# Side-chain changes in a minibinder against shikimate kinase

The target is shikimate kinase from Ignavibacteria, an enzyme of the pathway leading to aromatic amino acids. The site spans several helices and loops and mixes hydrophobic side chains with charged ones. All structures and effects on binding described here are computed, not measured.

Target sequence: MLNKIVYLTGFMATGKSTIGPILSNTLGWSFYDLDEVIESKYNSSIKKIFSEKGEDEFRTIENKVLAELNPNKNAIVALGGGTMMNQENIDLMKKRGVIVLFETSENEIYHRMKNKMSRPLAIDDNGNMLGEKELRNKIKELLQTRKKFYEQADIKINTGNELVGNTVDKLTKILREKINDL

Starting binder, 64 residues in three helices: MLTEEERIAREAMRVLDEIFKVARGKSEEIREKAYNGIDFAFEYADDIEELLAMLREVLAKARQ

Computed backbone of the complex, before any changes:
């Protein structure tokens, strides 16, 4: 097998957009960001495509662009946040290469959601984080719906608190071993 | 006295809560779409006003 595509995925704030380009440079491979490829093809932002065409049409576009993105050389492809939530996409990616899941802790996800949504309201008049338990329960519920998709990944890498260089070095070793065994 | 940003953030929390309440009563397919919409909103919104707008759209679709 002469060409391999490595797909990078993960739930919120996983570092795939930071690690992907560095990994591709380290390996000497091409790098593609699926969202950017979609934006370039439609001359529009992801947010605008989603808002104007709706979720179902966006997911159809995403599937089509993913299928068309079949480079002739070894490549790293960073996926969008919901790309893995479509079994057709998973099946396609596993035929063409390897899926790498960047795992992020529930606690890290909580802090990112809190910071984006409720930072000014994080602490009540008594100094308590009244919404914390409820938001953490929501995160567990969100992650549960992803479990059946994410468990199909070929490689799982924890990115919490690790230096980017360490993550790249570890993943480079794994990928070189896995590709050589094919 | 709440700032405008704080008022919007509180409304976004209220809308998020309502999405979960509504989605729990729906089919797995509708619930998954609603939760994917939440992920999209948190991933792509640039500020709290945009996050609220996106969450309101998710809620409206979840109620259909």
């Amino acid at each position: 097998m002469l060409n391999k595509i490595v797909y990078l995925t993960g739930f919120m704030a996983t570092g795939k957009s930071t690690i992907g380009p560095i990994l591709s440079n380290t390996l000497g491979w091409s790098f593609y960001d699926l969202d950017e490829v979609i934006e370039s093809k439609y001359n529009s932002s992801i947010k605008k495509i989603f808002s104007e065409k709706g979720e179902d049409e966006f997911r159809t576009i995403e599937n089509k662009v993913l299928a068309e993105l079949n480079p002739n050389k070894n490549a790293i492809v960073a996926l969008g946040g919901g790309t893995m939530m479509n079994q057709e996409n998973i099946d396609l990616m596993k035929k063409r290469g390897v899926i790498v899941l960047f795992e992020t802790s529930e606690n890290e996800i909580y802090h990112r959601m809190k910071n984006k949504m409720s930072r000014p309201l994080a602490i009540d008049d008594n100094g308590n984080m009244l919404g914390e338990k409820e938001l953490r329960n929501k995160i567990k519920e969100l992650l549960q719906t992803r479990k059946k998709f994410y468990e199909q990944a070929d490689i799982k890498i924890n990115t919490g608190n690790e230096l980017v260089g360490n993550t790249v070095d570890k993943l480079t070793k794994i990928l070189r071993e896995k590709i050589n065994d094919l | 006295m709440l700032t405008e940003e704080e008022r919007i953030a509180r409304e976004a929390m209220r809308v998020l809560d309502e999405i979960f309440k509504v989605a729990r009563g729906k089919s797995e397919e509708i619930r998954e779409k609603a939760y994917n919409g939440i992920d999209f909103a948190f991933e792509y919104a640039d500020d709290i006003e945009e996050l609220l707008a996106m969450l309101r759209e998710v809620l409206a679709k979840a109620r259909q």

Each mutant is made from, and compared with, the best design so far, called the template.

## D17K/E50D

Binder D17, in helix 1, forms a salt bridge with target K138, and E50, in helix 3, forms one with target K47. Predicted binding is far weaker in the mutant. D50 keeps its bridge, but K17 switches to target E134, and binder F20 and Y35 lose contact with target E141. The charge reversal is the likelier cause, although it is not tested alone.

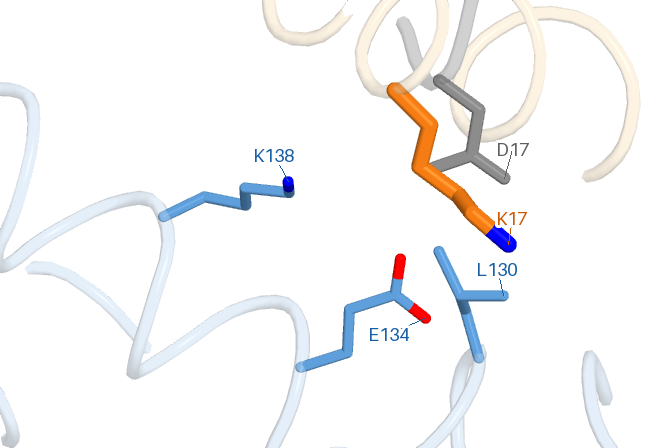
D17K near target E134 and K138, with the old side chain in gray, the new one in orange and target residues in blue. In every panel, a dashed line is a polar contact in that particular model; only those that persist from model to model count as bonds in the text.

## G37Q

Binder G37, in helix 2, only grazes target E55. Glutamine leaves predicted binding about the same. It hydrogen-bonds to that glutamate, perhaps gaining little over the bonds both groups could make with water.

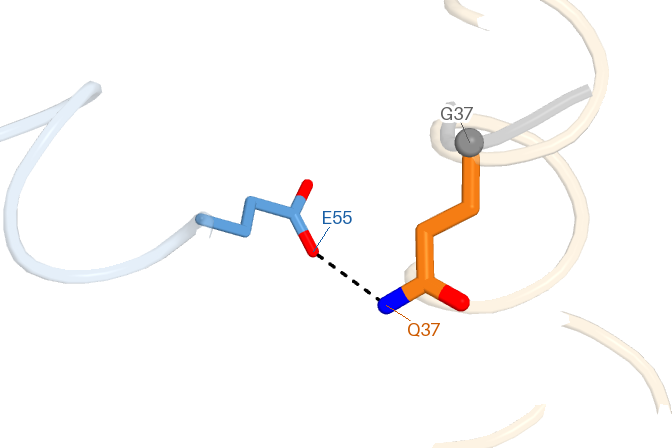
G37Q beside target E55.

## R10I

Binder R10, in helix 1, has no consistent contact with the target. With isoleucine, predicted binding is far weaker, and the binder cannot be placed reliably. The contacts do not explain this loss.

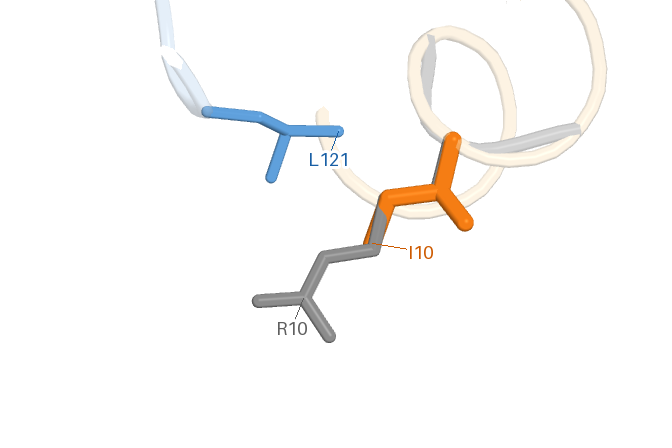
R10I overlaid on the template's pose, near target L121.

## I38V/D39L

In helix 2, binder I38 brushes target L142, while D39 lies against target F11 and pairs with target R146. Predicted binding is stronger, and this mutant becomes the template. V38 rests on target L142, and L39 contacts target F11, L142 and R146. This largely nonpolar patch probably suits a hydrocarbon better than a carboxylate, even at the cost of a salt bridge, but either change could contribute.

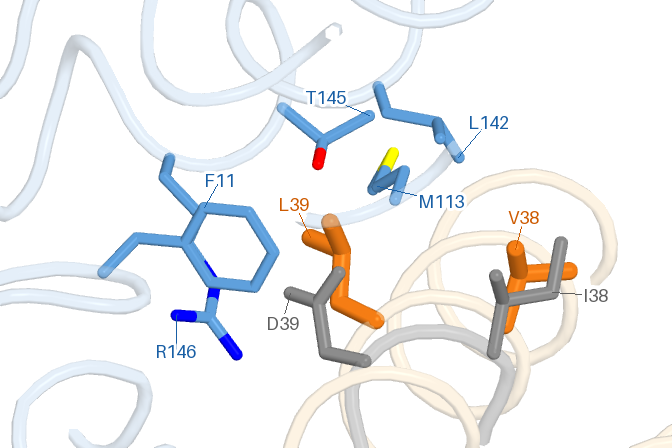
I38V/D39L with target F11, L142 and R146.

## F20H/R24K

In helix 1, binder F20 lies across target K138, E141 and L142, and R24 forms a salt bridge with the same glutamate. The pair of changes gives weaker predicted binding. H20 hydrogen-bonds to target E141 but leaves the leucine, and K24 fails to keep the bridge. Either loss could account for the result.

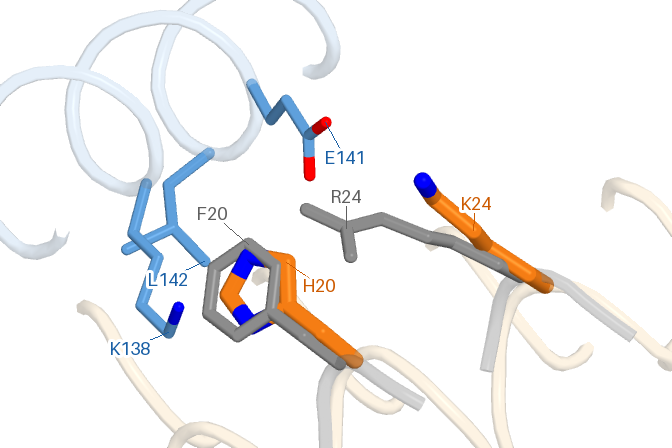
F20H/R24K facing target K138, E141 and L142.

## A9S/E43P

Binder A9, in helix 1, touches target L121, and E43, late in helix 2, touches target F11. Predicted binding is essentially unchanged. S9 hydrogen-bonds to the backbone of target M117, while P43 makes only glancing contacts. Proline may be tolerated because the helix is about to end.

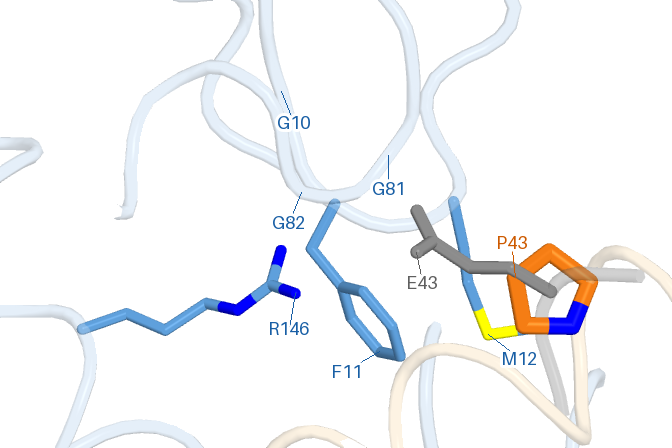
E43P near target F11, M12 and G81.

## E43Q/E50F

These changes remove two binder charges: E43, against target F11, and E50, paired with target K47. The mutant matches the template in predicted binding. Q43 adds contacts with target G81 and K116, and F50 still leans on target K47. Neither charge appears essential, although gains and losses may cancel.

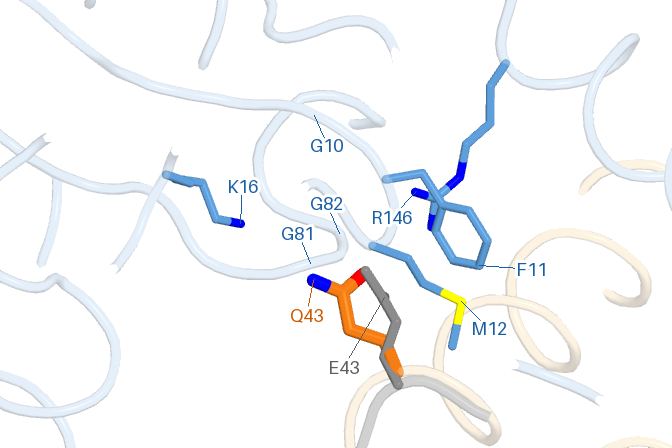
E43Q among target F11, M12 and G81.

## F20Y/E50I

Binder F20 covers target K138, E141 and L142, and E50 pairs with target K47. Here predicted binding is far weaker. Y20 keeps the ring's contacts and hydrogen-bonds to the backbone of target K138, while I50 gives up the salt bridge. Because E43Q/E50F tolerates losing that bridge, suspicion falls on the added hydroxyl, though the contacts reveal no clear penalty and isoleucine may share the blame.

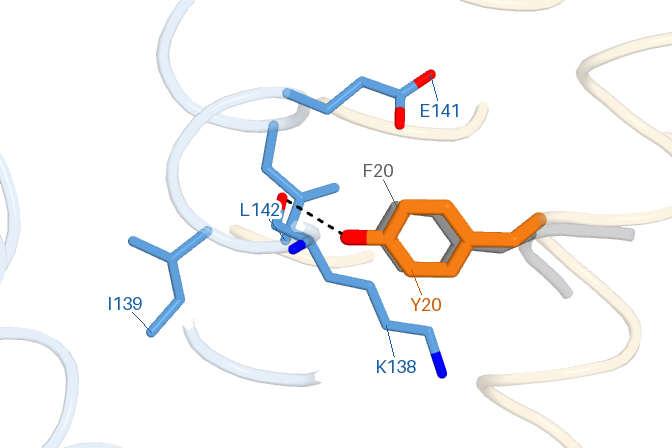
F20Y against target K138, E141 and L142.

## M13D

Binder M13, in helix 1, rests on target M117. Aspartate makes predicted binding stronger and is carried into the template. D13 retains the methionine contact and forms a salt bridge with target R119, while binder F42 gains packing against target K116. A negative charge plausibly complements this basic stretch of the target.

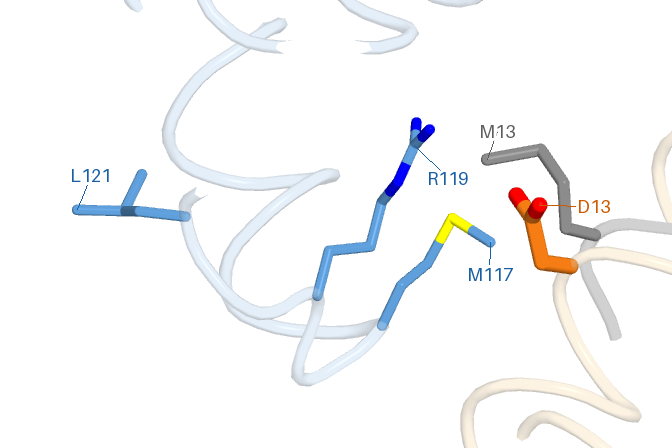
M13D with target M117, R119 and L121.

## I48V

Binder I48, in helix 3, also contacts target M117. Shortening it makes no appreciable difference to predicted binding. V48 touches target M117 and S118, so the smaller side chain seems sufficient.

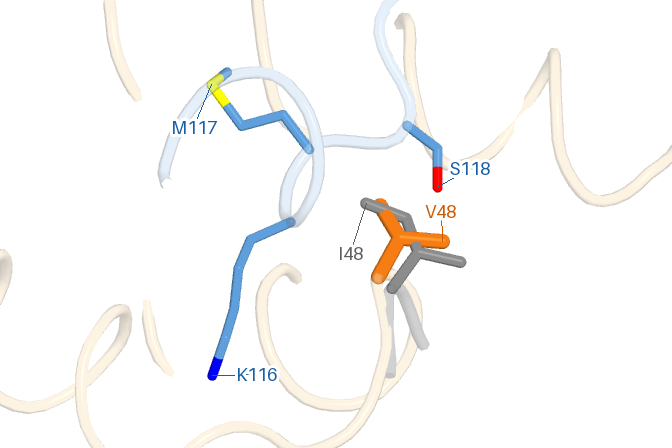
I48V beside target M117 and S118.

## L16W/F42K

Binder L16, in helix 1, sits between target M117 and K138, and F42, in helix 2, nestles against target M113, K116 and M117. Predicted binding is weaker with both replaced. W16 reaches target M113, but K42 loses both methionines and keeps only target K116, with which it forms hydrogen bonds. Removing the aromatic ring from this nonpolar surface is a likely cost, though the bulk of tryptophan may also matter.

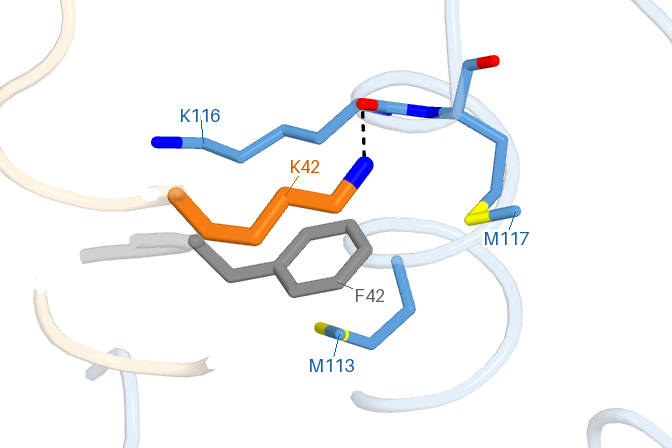
F42K with target M113, K116 and M117.

## E57K

Binder E57, in helix 3, scarcely reaches target S51. Predicted binding holds steady when its charge is reversed. K57 makes the same marginal contact, suggesting that the position is too peripheral to matter much.

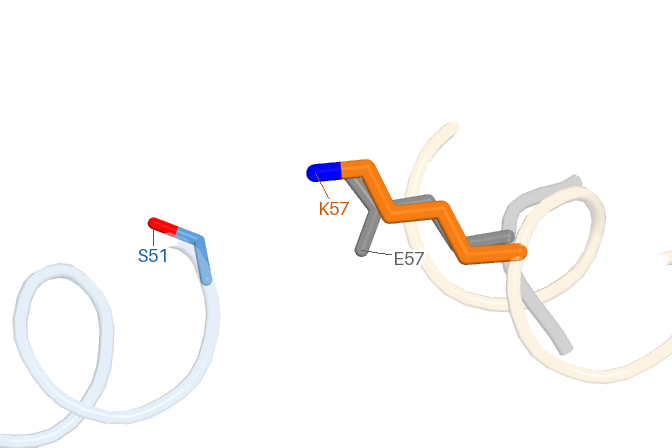
E57K near target S51.

## E32F/L39V

In helix 2, binder E32 lies against target T145, and L39 against target F11, L142 and R146. The result is stronger predicted binding, and both changes enter the template. F32 reaches target M85 and F149, V39 keeps the leucine's partners, and binder N36 gains a hydrogen bond to target R146. Covering a further hydrophobic patch is a plausible reason, but the two changes are not separated.

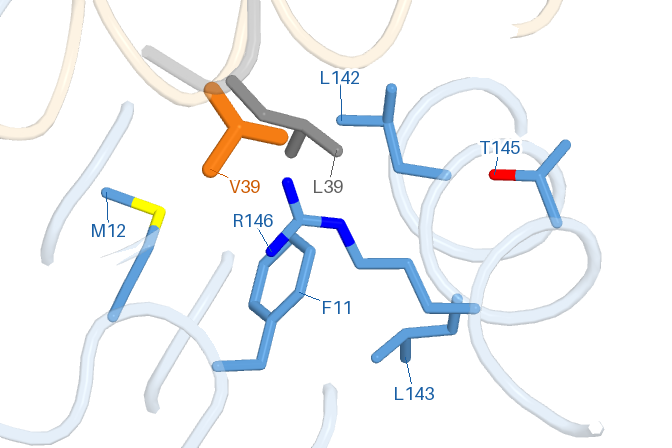
L39V with target F11, L142 and R146.

## V38I/F40W

Binder V38 now only skims target L142, while F40, also in helix 2, sits on target I46 and F50. Enlarging both leaves predicted binding much as it was. I38 makes fuller contact with the leucine, and W40 keeps the same partners as phenylalanine. The extra bulk apparently adds little.

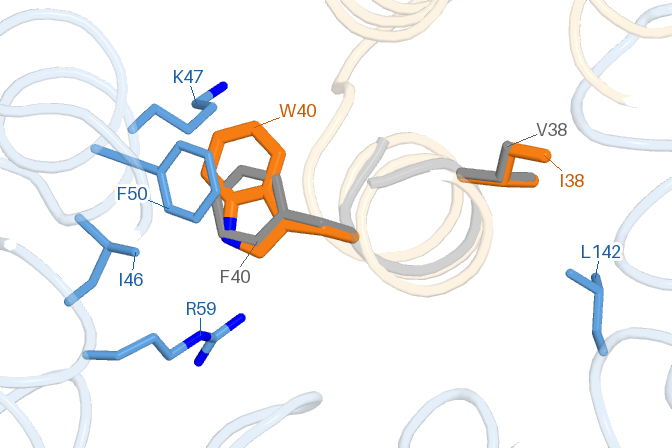
V38I/F40W with target I46, F50 and L142.

## F20R

Binder F20 still spans target K138, E141 and L142. Arginine gives far weaker predicted binding. R20 forms a salt bridge with target E141, but loses target L142 and brings a positive charge close to target K138. Repulsion and lost nonpolar packing probably outweigh the new bridge.

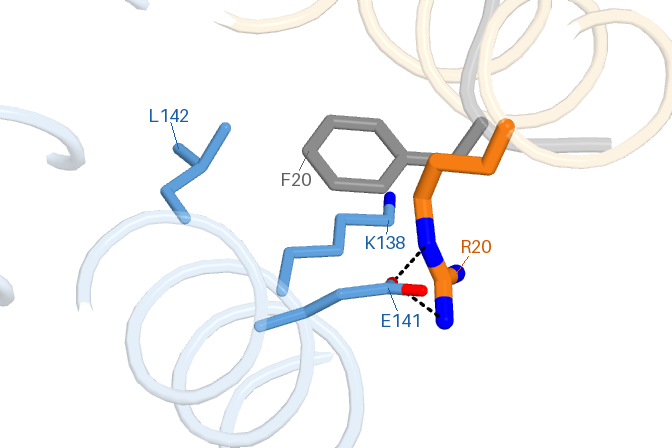
F20R facing target K138, E141 and L142.

## F20Y/V39I

Binder F20 and V39 share target L142; the ring also touches target K138 and E141, and the valine target F11 and R146. Predicted binding is weaker than the template's. I39 keeps the same partners, and Y20 again hydrogen-bonds to the backbone of target K138. Both mutants containing Y20 lose ground, which suggests that a polar hydroxyl is unwelcome here, although neither isolates it.

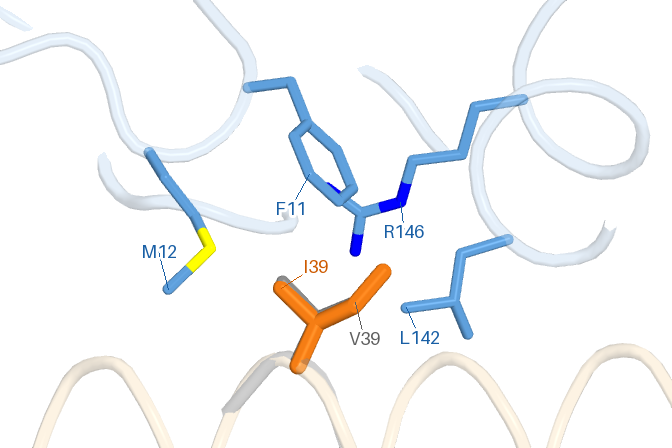
V39I among target F11, L142 and R146.

## N36E

Binder N36, in helix 2, hydrogen-bonds to target R146. Glutamate brings no clear shift in predicted binding. E36 forms a salt bridge with that arginine and touches target M85, apparently an even exchange.

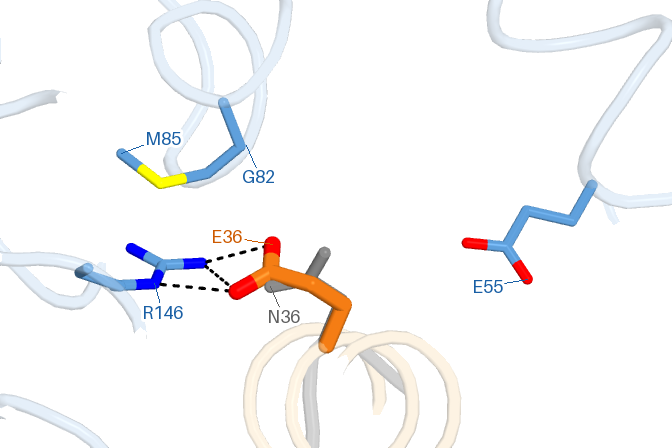
N36E beside target M85 and R146.

## M13D/E32F/I38V/D39V

The best design is the template produced by E32F/L39V. It differs from the starting binder by M13D/E32F/I38V/D39V, and its predicted binding is far stronger.

Final sequence: MLTEEERIAREADRVLDEIFKVARGKSEEIRFKAYNGVVFAFEYADDIEELLAMLREVLAKARQ

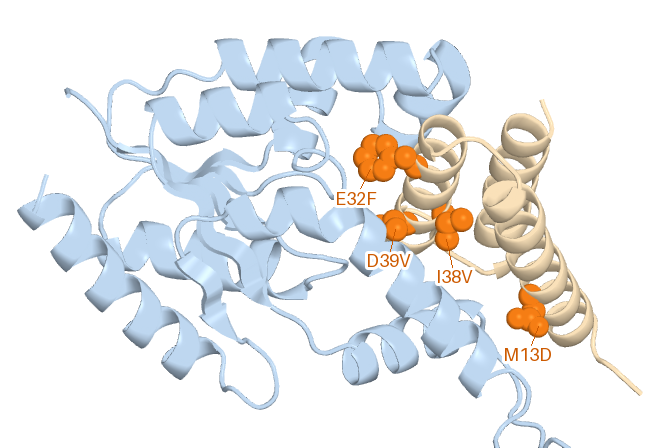
The final complex, with the target in pale blue, the binder in pale orange and side chains that differ from the start as orange spheres.

## What the predictions favor

The predictions favor a hydrophobic face on binder helix 2: F32 on target M85 and F149, an aliphatic residue at 39 on target F11 and L142, an aromatic at 40 on target I46 and F50, and F42 on target M113 and M117. These preferences come from paired changes, so individual contributions remain uncertain. In helix 1, phenylalanine is favored at 20, where every mutant with a more polar replacement has weaker predicted binding despite a new hydrogen bond or salt bridge.

Around this face, the predictions favor complementary charges. Aspartate outperforms methionine at binder position 13, although its bridge to target R119 is not among the final design's contacts. Binder D17 pairs with target K138 and binder R24 with target E141. Binder Y35 and Y44 hydrogen-bond to target E141 and D35, respectively, but are never varied.

The changes to avoid are positive charges at binder positions 17 and 20, near target K138, probably the loss of the ring at 42, and R10I, whose cost is unexplained. Added polar contacts at binder positions 36 and 37, or extra bulk at 38 and 40, bring no predicted gain.